Death-on-curing protein from Micrococcales: reading a binder interface one substitution at a time

Start with a tyrosine. It sits on a helix in the middle of the target site and offers a binder two things at once: a flat aromatic ring and a polar hydroxyl. Greasy side chains lie beside it, and charged ones surround them.

The target is Death-on-curing protein from Micrococcales, in a sequence that may be one domain of the whole. Proteins of this family are best known as the toxin half of bacterial toxin-antitoxin pairs. Every structure, contact and binding verdict below is computed by a model; none is measured.

Target sequence: MDRVELEDALEALRARGLQVRDVGLLDSALARPVASAFGLPAYGSLALAAAAQTESIVRNHPLFDGNKRTGLYLLAVFLRLNGLRLVAGNDELYEHIVAVARGDVNLDQSASFIADRVEPWR

Starting binder: MKKTITFDELVDEALDEAERIVREEGEDIDSPRGRREVIKLFALLLILKSASYDIPFFNPDDDDN

Computed backbone of the complex, before any changes:
Amino acid sequence: MDRVELEDALEALRARGLQVRDVGLLDSALARPVASAFGLPAYGSLALAAAAQTESIVRNHPLFDGNKRTGLYLLAVFLRLNGLRLVAGNDELYEHIVAVARGDVNLDQSASFIADRVEPWR
Amino acid sequence: MKKTITFDELVDEALDEAERIVREEGEDIDSPRGRREVIKLFALLLILKSASYDIPFFNPDDDDN
Repeated sequence: MDRVELEDALEALRARGLQVRDVGLLDSALARPVASAFGLPAYGSLALAAAAQTESIVRNHPLFDGNKRTGLYLLAVFLRLNGLRLVAGNDELYEHIVAVARGDVNLDQSASFIADRVEPWR
Repeated sequence: MKKTITFDELVDEALDEAERIVREEGEDIDSPRGRREVIKLFALLLILKSASYDIPFFNPDDDDN
């Protein structure tokens, strides 16, 4: 399982004019998918790992503005990096991201949403 | 005025452009190095291109309040 690298995310966000408020929070979010304890993965599936990254971005607000958008952008990048493509409608993606941000959807529910909407990509 | 695009279309456009650039540089996009370069450019282009389009759910009023 490969993570989105902090320097790549920072370069892209800076180029877009999205200002990072707390680089440590952003790095922590990007590190969640590859987190382990004593050699055991903290997240046992790509969908769960992707949900974890997204949750940290949209709830902990590493940016001053655009955390929901950035969470979605970096979700799409994370999935492609790991051989999956996201297939979902705009409205359902938006509703899901908002639900995660509000705490209306827990991590397992977010992982299920993602798992139902991914397919292999080379 | 901005052209309207879906998220799926934006993602596909950004990825196609990233692959095209890496191929034009002579890198095998199926190699480990080529895949890494494609993903790096994909992230950059996806986030940059979002500014050039009207994407229905990326409304400024939905930002972090």

The tyrosine is the target's Tyr73. Around it lie the target's Leu72, Ala76 and Leu93, with Arg16, Arg69 and Arg80 further out and the acidic Asp8 and Glu11 to one side. The binder is a small protein of three helices with an acidic tail. Each variant is compared with the current lead, which is the starting design until a variant is predicted to beat it.

1. K40G with A51R is worth a look, because the pair is predicted to impair binding to the target. Both positions are on the binder's second helix. Lys40 lies against the target's Asp8, and Gly40 hardly reaches it. Arg51 still touches the target's Arg16, as Ala51 did. Losing a positive side chain beside an acidic one may contribute, though the two substitutions are not separated. The starting design remains the current lead.

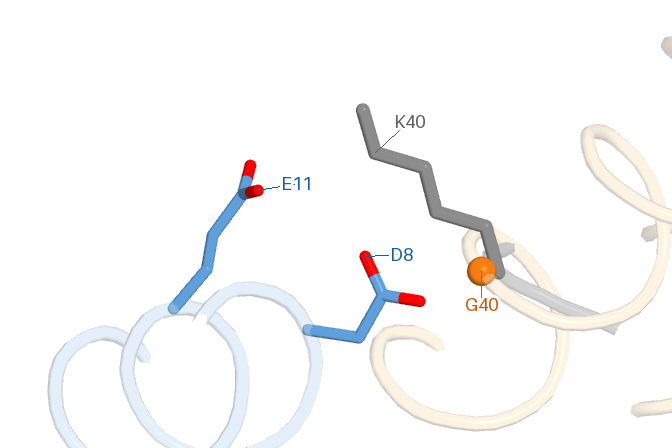
K40G, with the old side chain in gray, the new one in orange and the target's Asp8 and Glu11 in blue. These views use one predicted model apiece and draw its polar contacts as dashes; a bond that most other predictions lack is treated as absent in the text.

2. Predicted binding verdict, I5F and P56L in the binder: steady. Residue 5 precedes the first helix and residue 56 is on the third; both begin at the fringe of the target's Asn90. Phe5 gains a hydrogen bond to Asn90 through its backbone, while Leu56 settles on nothing. Elsewhere, the binder's Asp54 gains salt bridges with the target's Arg16 and Arg69. The contacts don't show why these gains count for so little. The lead stays as it is.

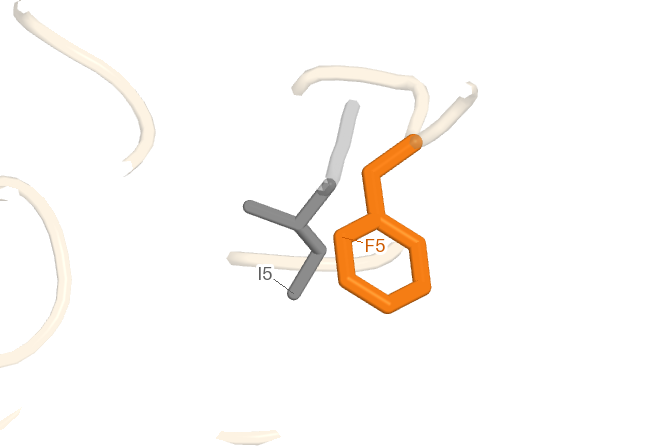
I5F, with no target residue close enough to be drawn.

3. If L46V, S50W and D63E are engineered into this binder together, the target is predicted to find it a looser partner. Val46 keeps Leu46's contact with the target's Tyr73. Trp50 covers Tyr73 and Arg69 but gives up Ser50's hydrogen bonds to Arg16 and Tyr73. In the tail, Glu63 keeps the salt bridge with Arg69 and adds contacts with Asn67 and Lys68. Meanwhile the binder's Phe7 loses Tyr73 and Ala43 loses Val77. Trp50's bulk may be unsettling its neighbors, but the trio can't be untangled. It is not carried forward.

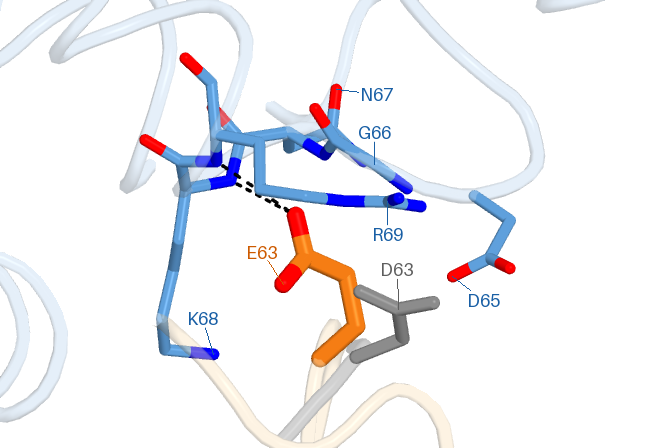
D63E beside the target's Asp65, Gly66, Asn67, Lys68 and Arg69.

4. R35W with D62V is worth a look, because the pair isn't predicted to move binding to the target. On helix two, Arg35 sits at the edge of the site, whereas Trp35 lies against the target's Trp121 and Arg122. In the tail, Val62 loses Asp62's backbone hydrogen bond to Lys68 and its contact with Tyr94, and the binder's Asp64 lets go of Asn67. New aromatic contact may be offsetting lost polar contact. The lead is unchanged.

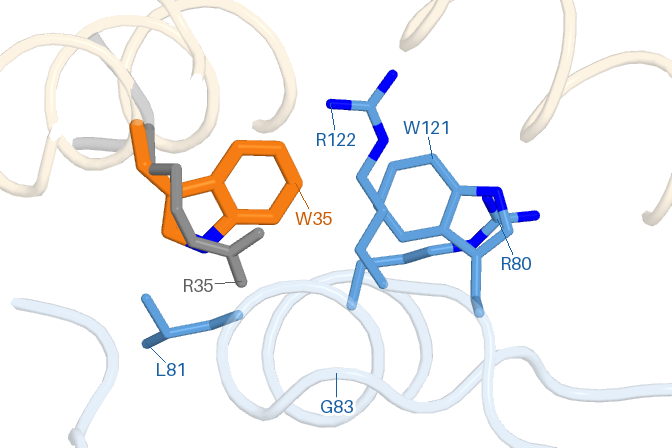
R35W near the target's Arg80, Leu81, Gly83, Trp121 and Arg122.

5. Predicted binding verdict, I47V and P60R in the binder: improved. Val47, on helix two, holds everything Ile47 held: packing against the target's Ala12, Arg16 and Tyr73, plus a backbone hydrogen bond to Arg16. Residue 60, on helix three, has no steady target contact in either form. The tail shifts, with Asp62 gaining Gly66 while Asp63 loses its salt bridge with Arg69 and Asp64 its hydrogen bonds to Asn67. These contacts don't explain the gain. This variant becomes the current lead.

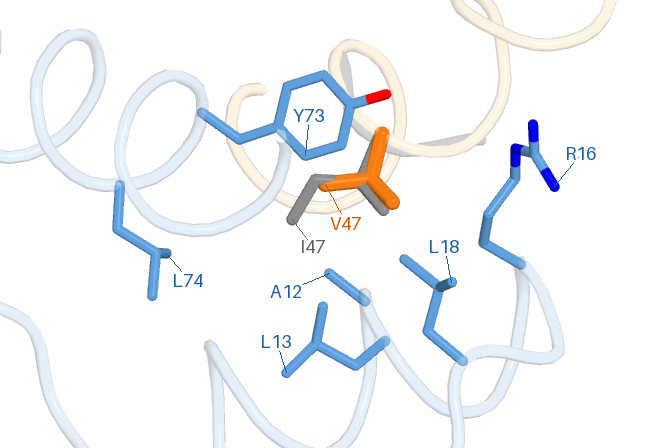
I47V among the target's Ala12, Leu13, Arg16, Leu18, Tyr73 and Leu74.

6. If K40D and F58G are engineered into this binder, the target is predicted to find it a far looser partner. In the lead, Lys40 touches the target's Asp8 and forms a salt bridge with Glu11, while Phe58, on helix three, covers Leu72. The model can't place the new complex reliably, so its contacts can't be read. Asp40 would bring negative charge to an acidic patch, a likely problem, but Phe58 is gone too. The lead stays.

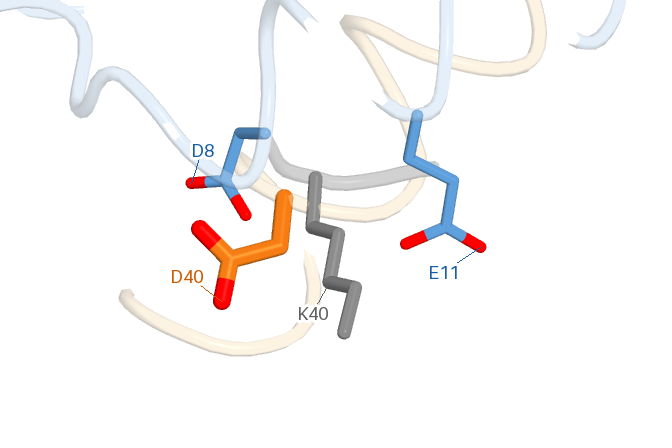
K40D facing the target's Asp8 and Glu11.

7. The trio F7G, S50N and N59H is worth a look, because it is predicted to impair binding to the target severely. Phe7, on helix one, fills the space between the target's Leu72, Tyr73, Ala76 and Leu93. Ser50 hydrogen-bonds to Arg16 and Tyr73, and Asn59 sits at the margin near Arg69. Again the model gives no dependable placement. Glycine has no side chain to replace Phe7's greasy surface, which may matter most, though nothing here isolates it. The lead is kept.

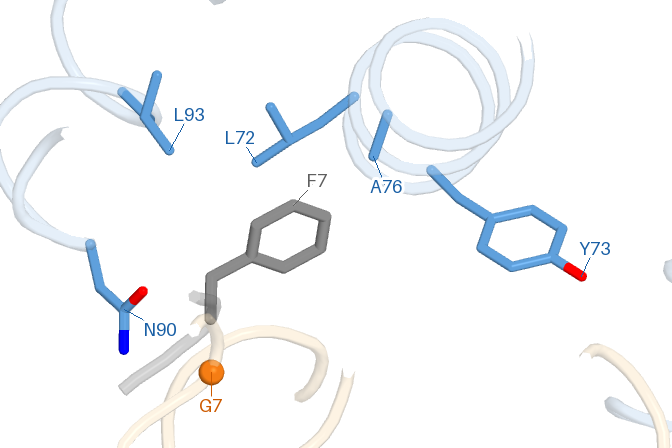
F7G at the target's Leu72, Tyr73, Ala76, Asn90 and Leu93.

8. Predicted binding verdict, F7L and D64Q in the binder: steady. Leu7 still packs against the target's Leu72, Ala76 and Leu93 and keeps the backbone hydrogen bond to Asn90; only Tyr73 is lost. In the tail, Gln64 gives up Asp64's salt bridge with Lys68. Leucine is smaller than phenylalanine but still greasy, which probably explains why so much of the contact survives. The pair isn't carried forward.

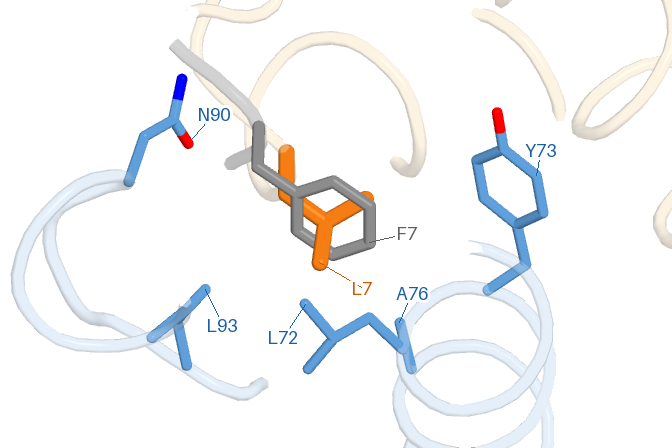
F7L at the target's Leu72, Tyr73, Ala76, Asn90 and Leu93.

9. If F42Y and F58K are engineered into this binder, the target is predicted to find it a far looser partner. Tyr42, on helix two, keeps Phe42's packing on the target's Ala76, Val77 and Arg80, and its side chain adds a hydrogen bond to Ala76's backbone. Lys58 loses Phe58's contact with Leu72, and the binder's Asp62 leaves Gly66. A charged lysine is a poor substitute for an aromatic ring on leucine, so position 58 is the likelier culprit, not a proven one. The lead holds.

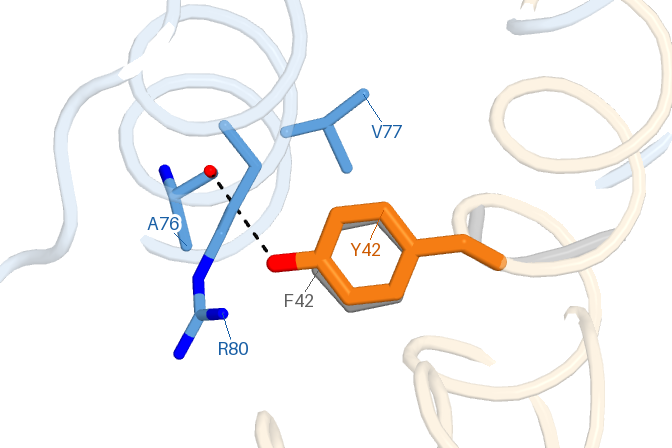
F42Y beside the target's Ala76, Val77 and Arg80.

10. D8Q with A51G is worth a look, because the pair is predicted to improve binding to the target. On helix one, the binder's Asp8 forms a salt bridge with the target's Arg85. Gln8 trades it for packing on Val87 and a side-chain hydrogen bond to Ala88's backbone. Gly51 mostly withdraws from Arg16. Phe7 also reaches Leu86, and Val47 reaches Leu13. Glutamine, polar but uncharged, may suit this strand edge, though the credit is shared. This is the new current lead.

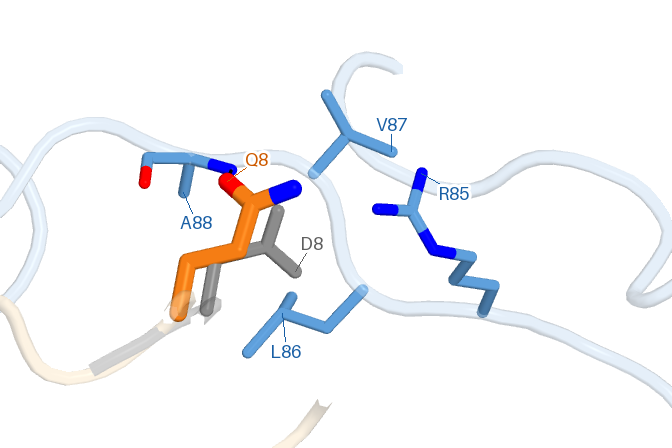
D8Q near the target's Arg85, Leu86, Val87 and Ala88.

11. Predicted binding verdict, F7I, L48Q and F57M in the binder: much worsened. Ile7 keeps Leu72 and the backbone hydrogen bond to Asn90 but loses Tyr73, Ala76, Leu86 and Leu93. Gln48, on helix two, drops Leu48's contact with Ala15. On helix three, Met57 holds Tyr94 and swaps Asp91 for Asn90. The shrunken greasy contact at position 7 is a plausible cause, shared with the other two changes. The lead stays.

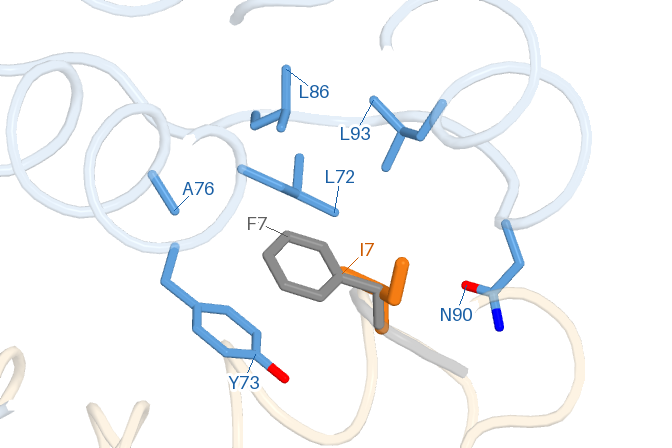
F7I at the target's Leu72, Tyr73, Ala76, Leu86, Asn90 and Leu93.

12. If V11F and L48I are engineered into this binder, the target is predicted to find it a far looser partner. On helix one, Val11 touches only the target's Ala76, while Phe11 spreads over Leu72, Ala76 and Leu86. Ile48 keeps Ala15. In exchange, the binder's Phe7 loses Ala76 and Leu86. The larger ring at position 11 may be crowding Phe7 out, though L48I can't be cleared. The lead is unchanged.

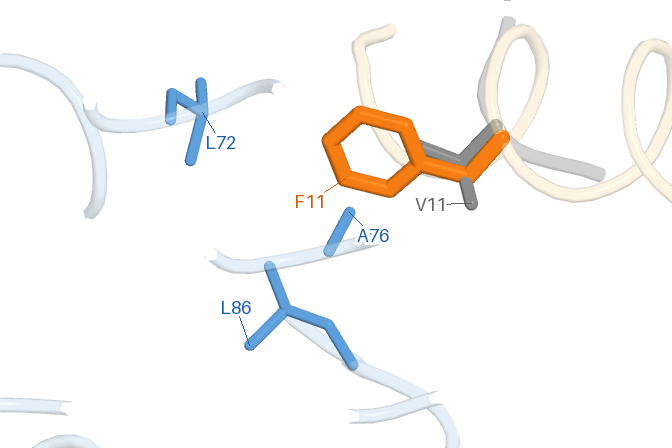
V11F beside the target's Leu72, Ala76 and Leu86.

13. F58E with D61I is worth a look, because the pair isn't predicted to move binding to the target. Glu58 leaves Leu72 but keeps Arg69 and gains Tyr73, with a hydrogen bond. In the tail, Asp61 hardly meets the target, while Ile61 lies across Lys68, Arg69 and Tyr94 and adds a backbone hydrogen bond to Lys68. Phe7 again loses Ala76 and Leu86, which may cancel those gains. The lead remains.

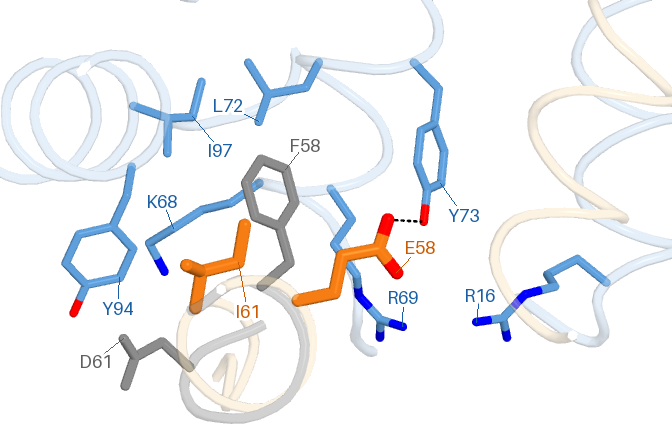
F58E and D61I among the target's Arg16, Lys68, Arg69, Leu72, Tyr73, Tyr94 and Ile97.

14. Predicted binding verdict, L44M, L48Q and D62Y in the binder: worsened. Met44 sits more firmly on the target's Glu11 and Ala12 than Leu44 did. Gln48 loses Ala15 and only grazes Arg16. Tyr62 covers Lys68, Arg69, Leu72, Tyr94 and Ile97 but gives up Asp62's salt bridge with Arg69. Losing a negative charge beside arginine may outweigh the wider contact, with L48Q another suspect. The lead stays.

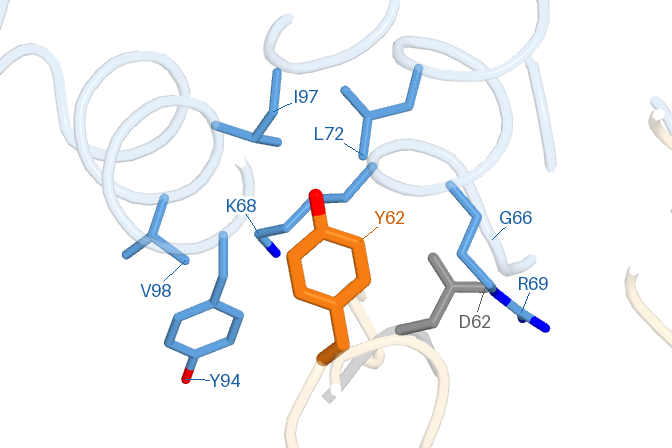
D62Y near the target's Gly66, Lys68, Arg69, Leu72, Tyr94, Ile97 and Val98.

15. If L15I, S50G and D61I are engineered into this binder, the target is predicted to find it a tighter partner. Ile15, on helix one, keeps Leu15's packing on the target's Arg80 and Trp121. Gly50 gives up Ser50's hydrogen bonds to Arg16 and Tyr73. Ile61 again gains Lys68, Arg69 and Tyr94, and the binder's Arg36 forms a salt bridge with Asp8. The greasy residue at 61 is a plausible contributor, not an isolated one. This variant becomes the current lead.

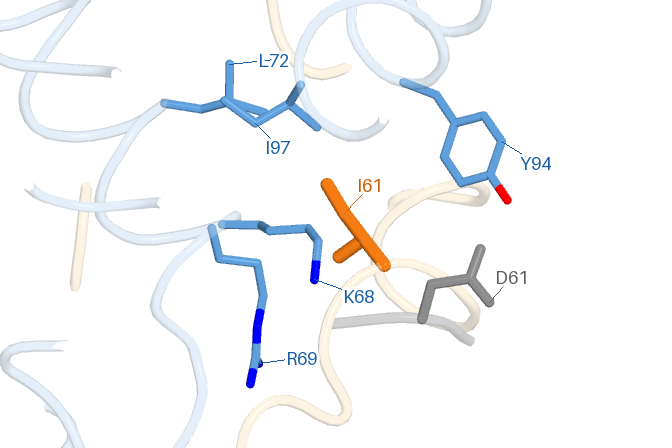
D61I beside the target's Lys68, Arg69, Leu72, Tyr94 and Ile97.

16. The trio V47I, F58E and N59K is worth a look, because it is predicted to impair binding to the target. Ile47 matches all of Val47's contacts. Glu58 swaps Leu72 for Arg69 and Tyr73, with a salt bridge to Arg16, and Lys59 touches nothing steadily. On helix one, however, Phe7 loses Leu86, Gln8 loses Val87 and Val11 loses Ala76. Those losses may outweigh the new polar contacts. The lead is kept.

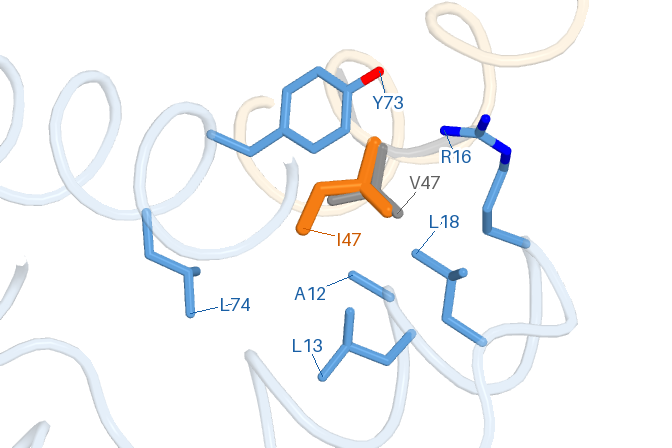
V47I among the target's Ala12, Leu13, Arg16, Leu18, Tyr73 and Leu74.

17. Predicted binding verdict, E25R and V47I in the binder: steady. Residue 25, on helix one, has no steady target contact before or after. Ile47 once more keeps Val47's contacts. The binder's Arg35 and Ile39 gain Trp121, while Glu19 loses its salt bridge with Arg80 and Arg36 its own with Asp8. Gains and losses may roughly balance. The lead is not replaced.

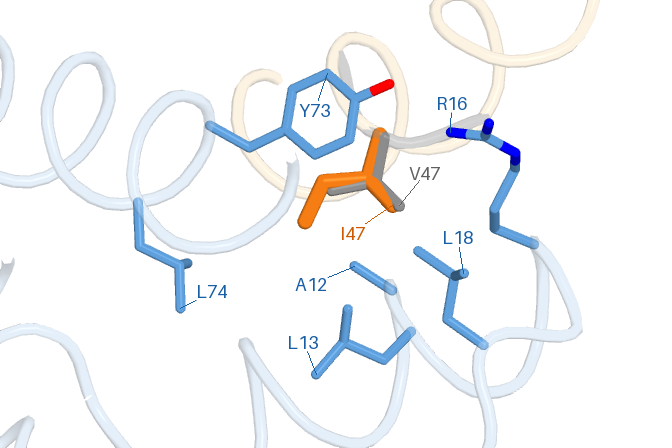
V47I, here alongside E25R, among the target's Ala12, Leu13, Arg16, Leu18, Tyr73 and Leu74.

The best design overall is therefore the variant with L15I, S50G and D61I, built on the earlier I47V, P60R, D8Q and A51G. It is predicted to bind far better than the starting design, and its modelled interface is confident.

Final binder: MKKTITFQELVDEAIDEAERIVREEGEDIDSPRGRREVIKLFALLLVLKGGSYDIPFFNRIDDDN

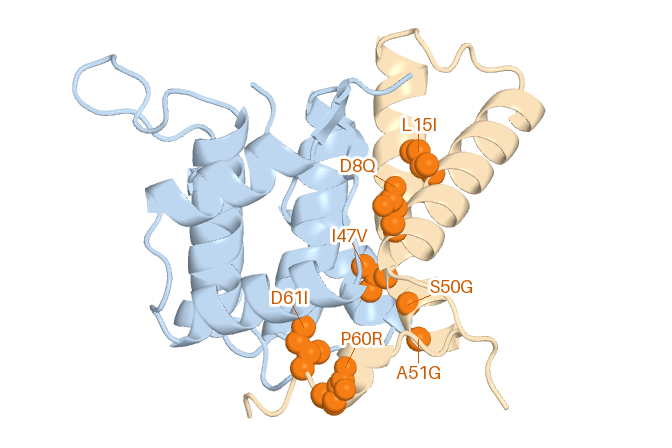
The whole final complex, target in pale blue and binder in pale orange, with the side chains that differ from the start as orange spheres.

What does this target want from a binder? The predictions favor a large greasy side chain at position 7, set among Leu72, Tyr73, Ala76, Leu86 and Leu93. Phenylalanine is the choice in the final design and leucine appears tolerable, while glycine and isoleucine both appear in variants that fare far worse. Position 11 seems to prefer a modest valine that leaves Phe7 its room. Position 47 accepts valine or isoleucine with the same contacts. At 48, leucine on Ala15 is the safest choice, since every variant that changes it does worse, always in company.

Charge matters around that core. The predictions favor a positive residue at 40, facing Asp8 and Glu11, and advise against an acidic one there. In the final design the acidic Asp62 and Asp64 meet Arg69 and Lys68, although D64Q costs little when tried with F7L. Glutamine at 8 suits the strand edge, and isoleucine at 61 suits Lys68, Arg69 and Tyr94.

Position 58 favors phenylalanine on Leu72. Glutamate gives mixed results, and glycine and lysine appear only in variants that fall far behind. Positions 50 and 51 accept glycine in improved variants, whereas tryptophan or asparagine at 50 comes with losses. Because every variant combines substitutions, these are leanings rather than rules. The broadest one is to avoid new contacts that pull Phe7 away from its greasy surroundings.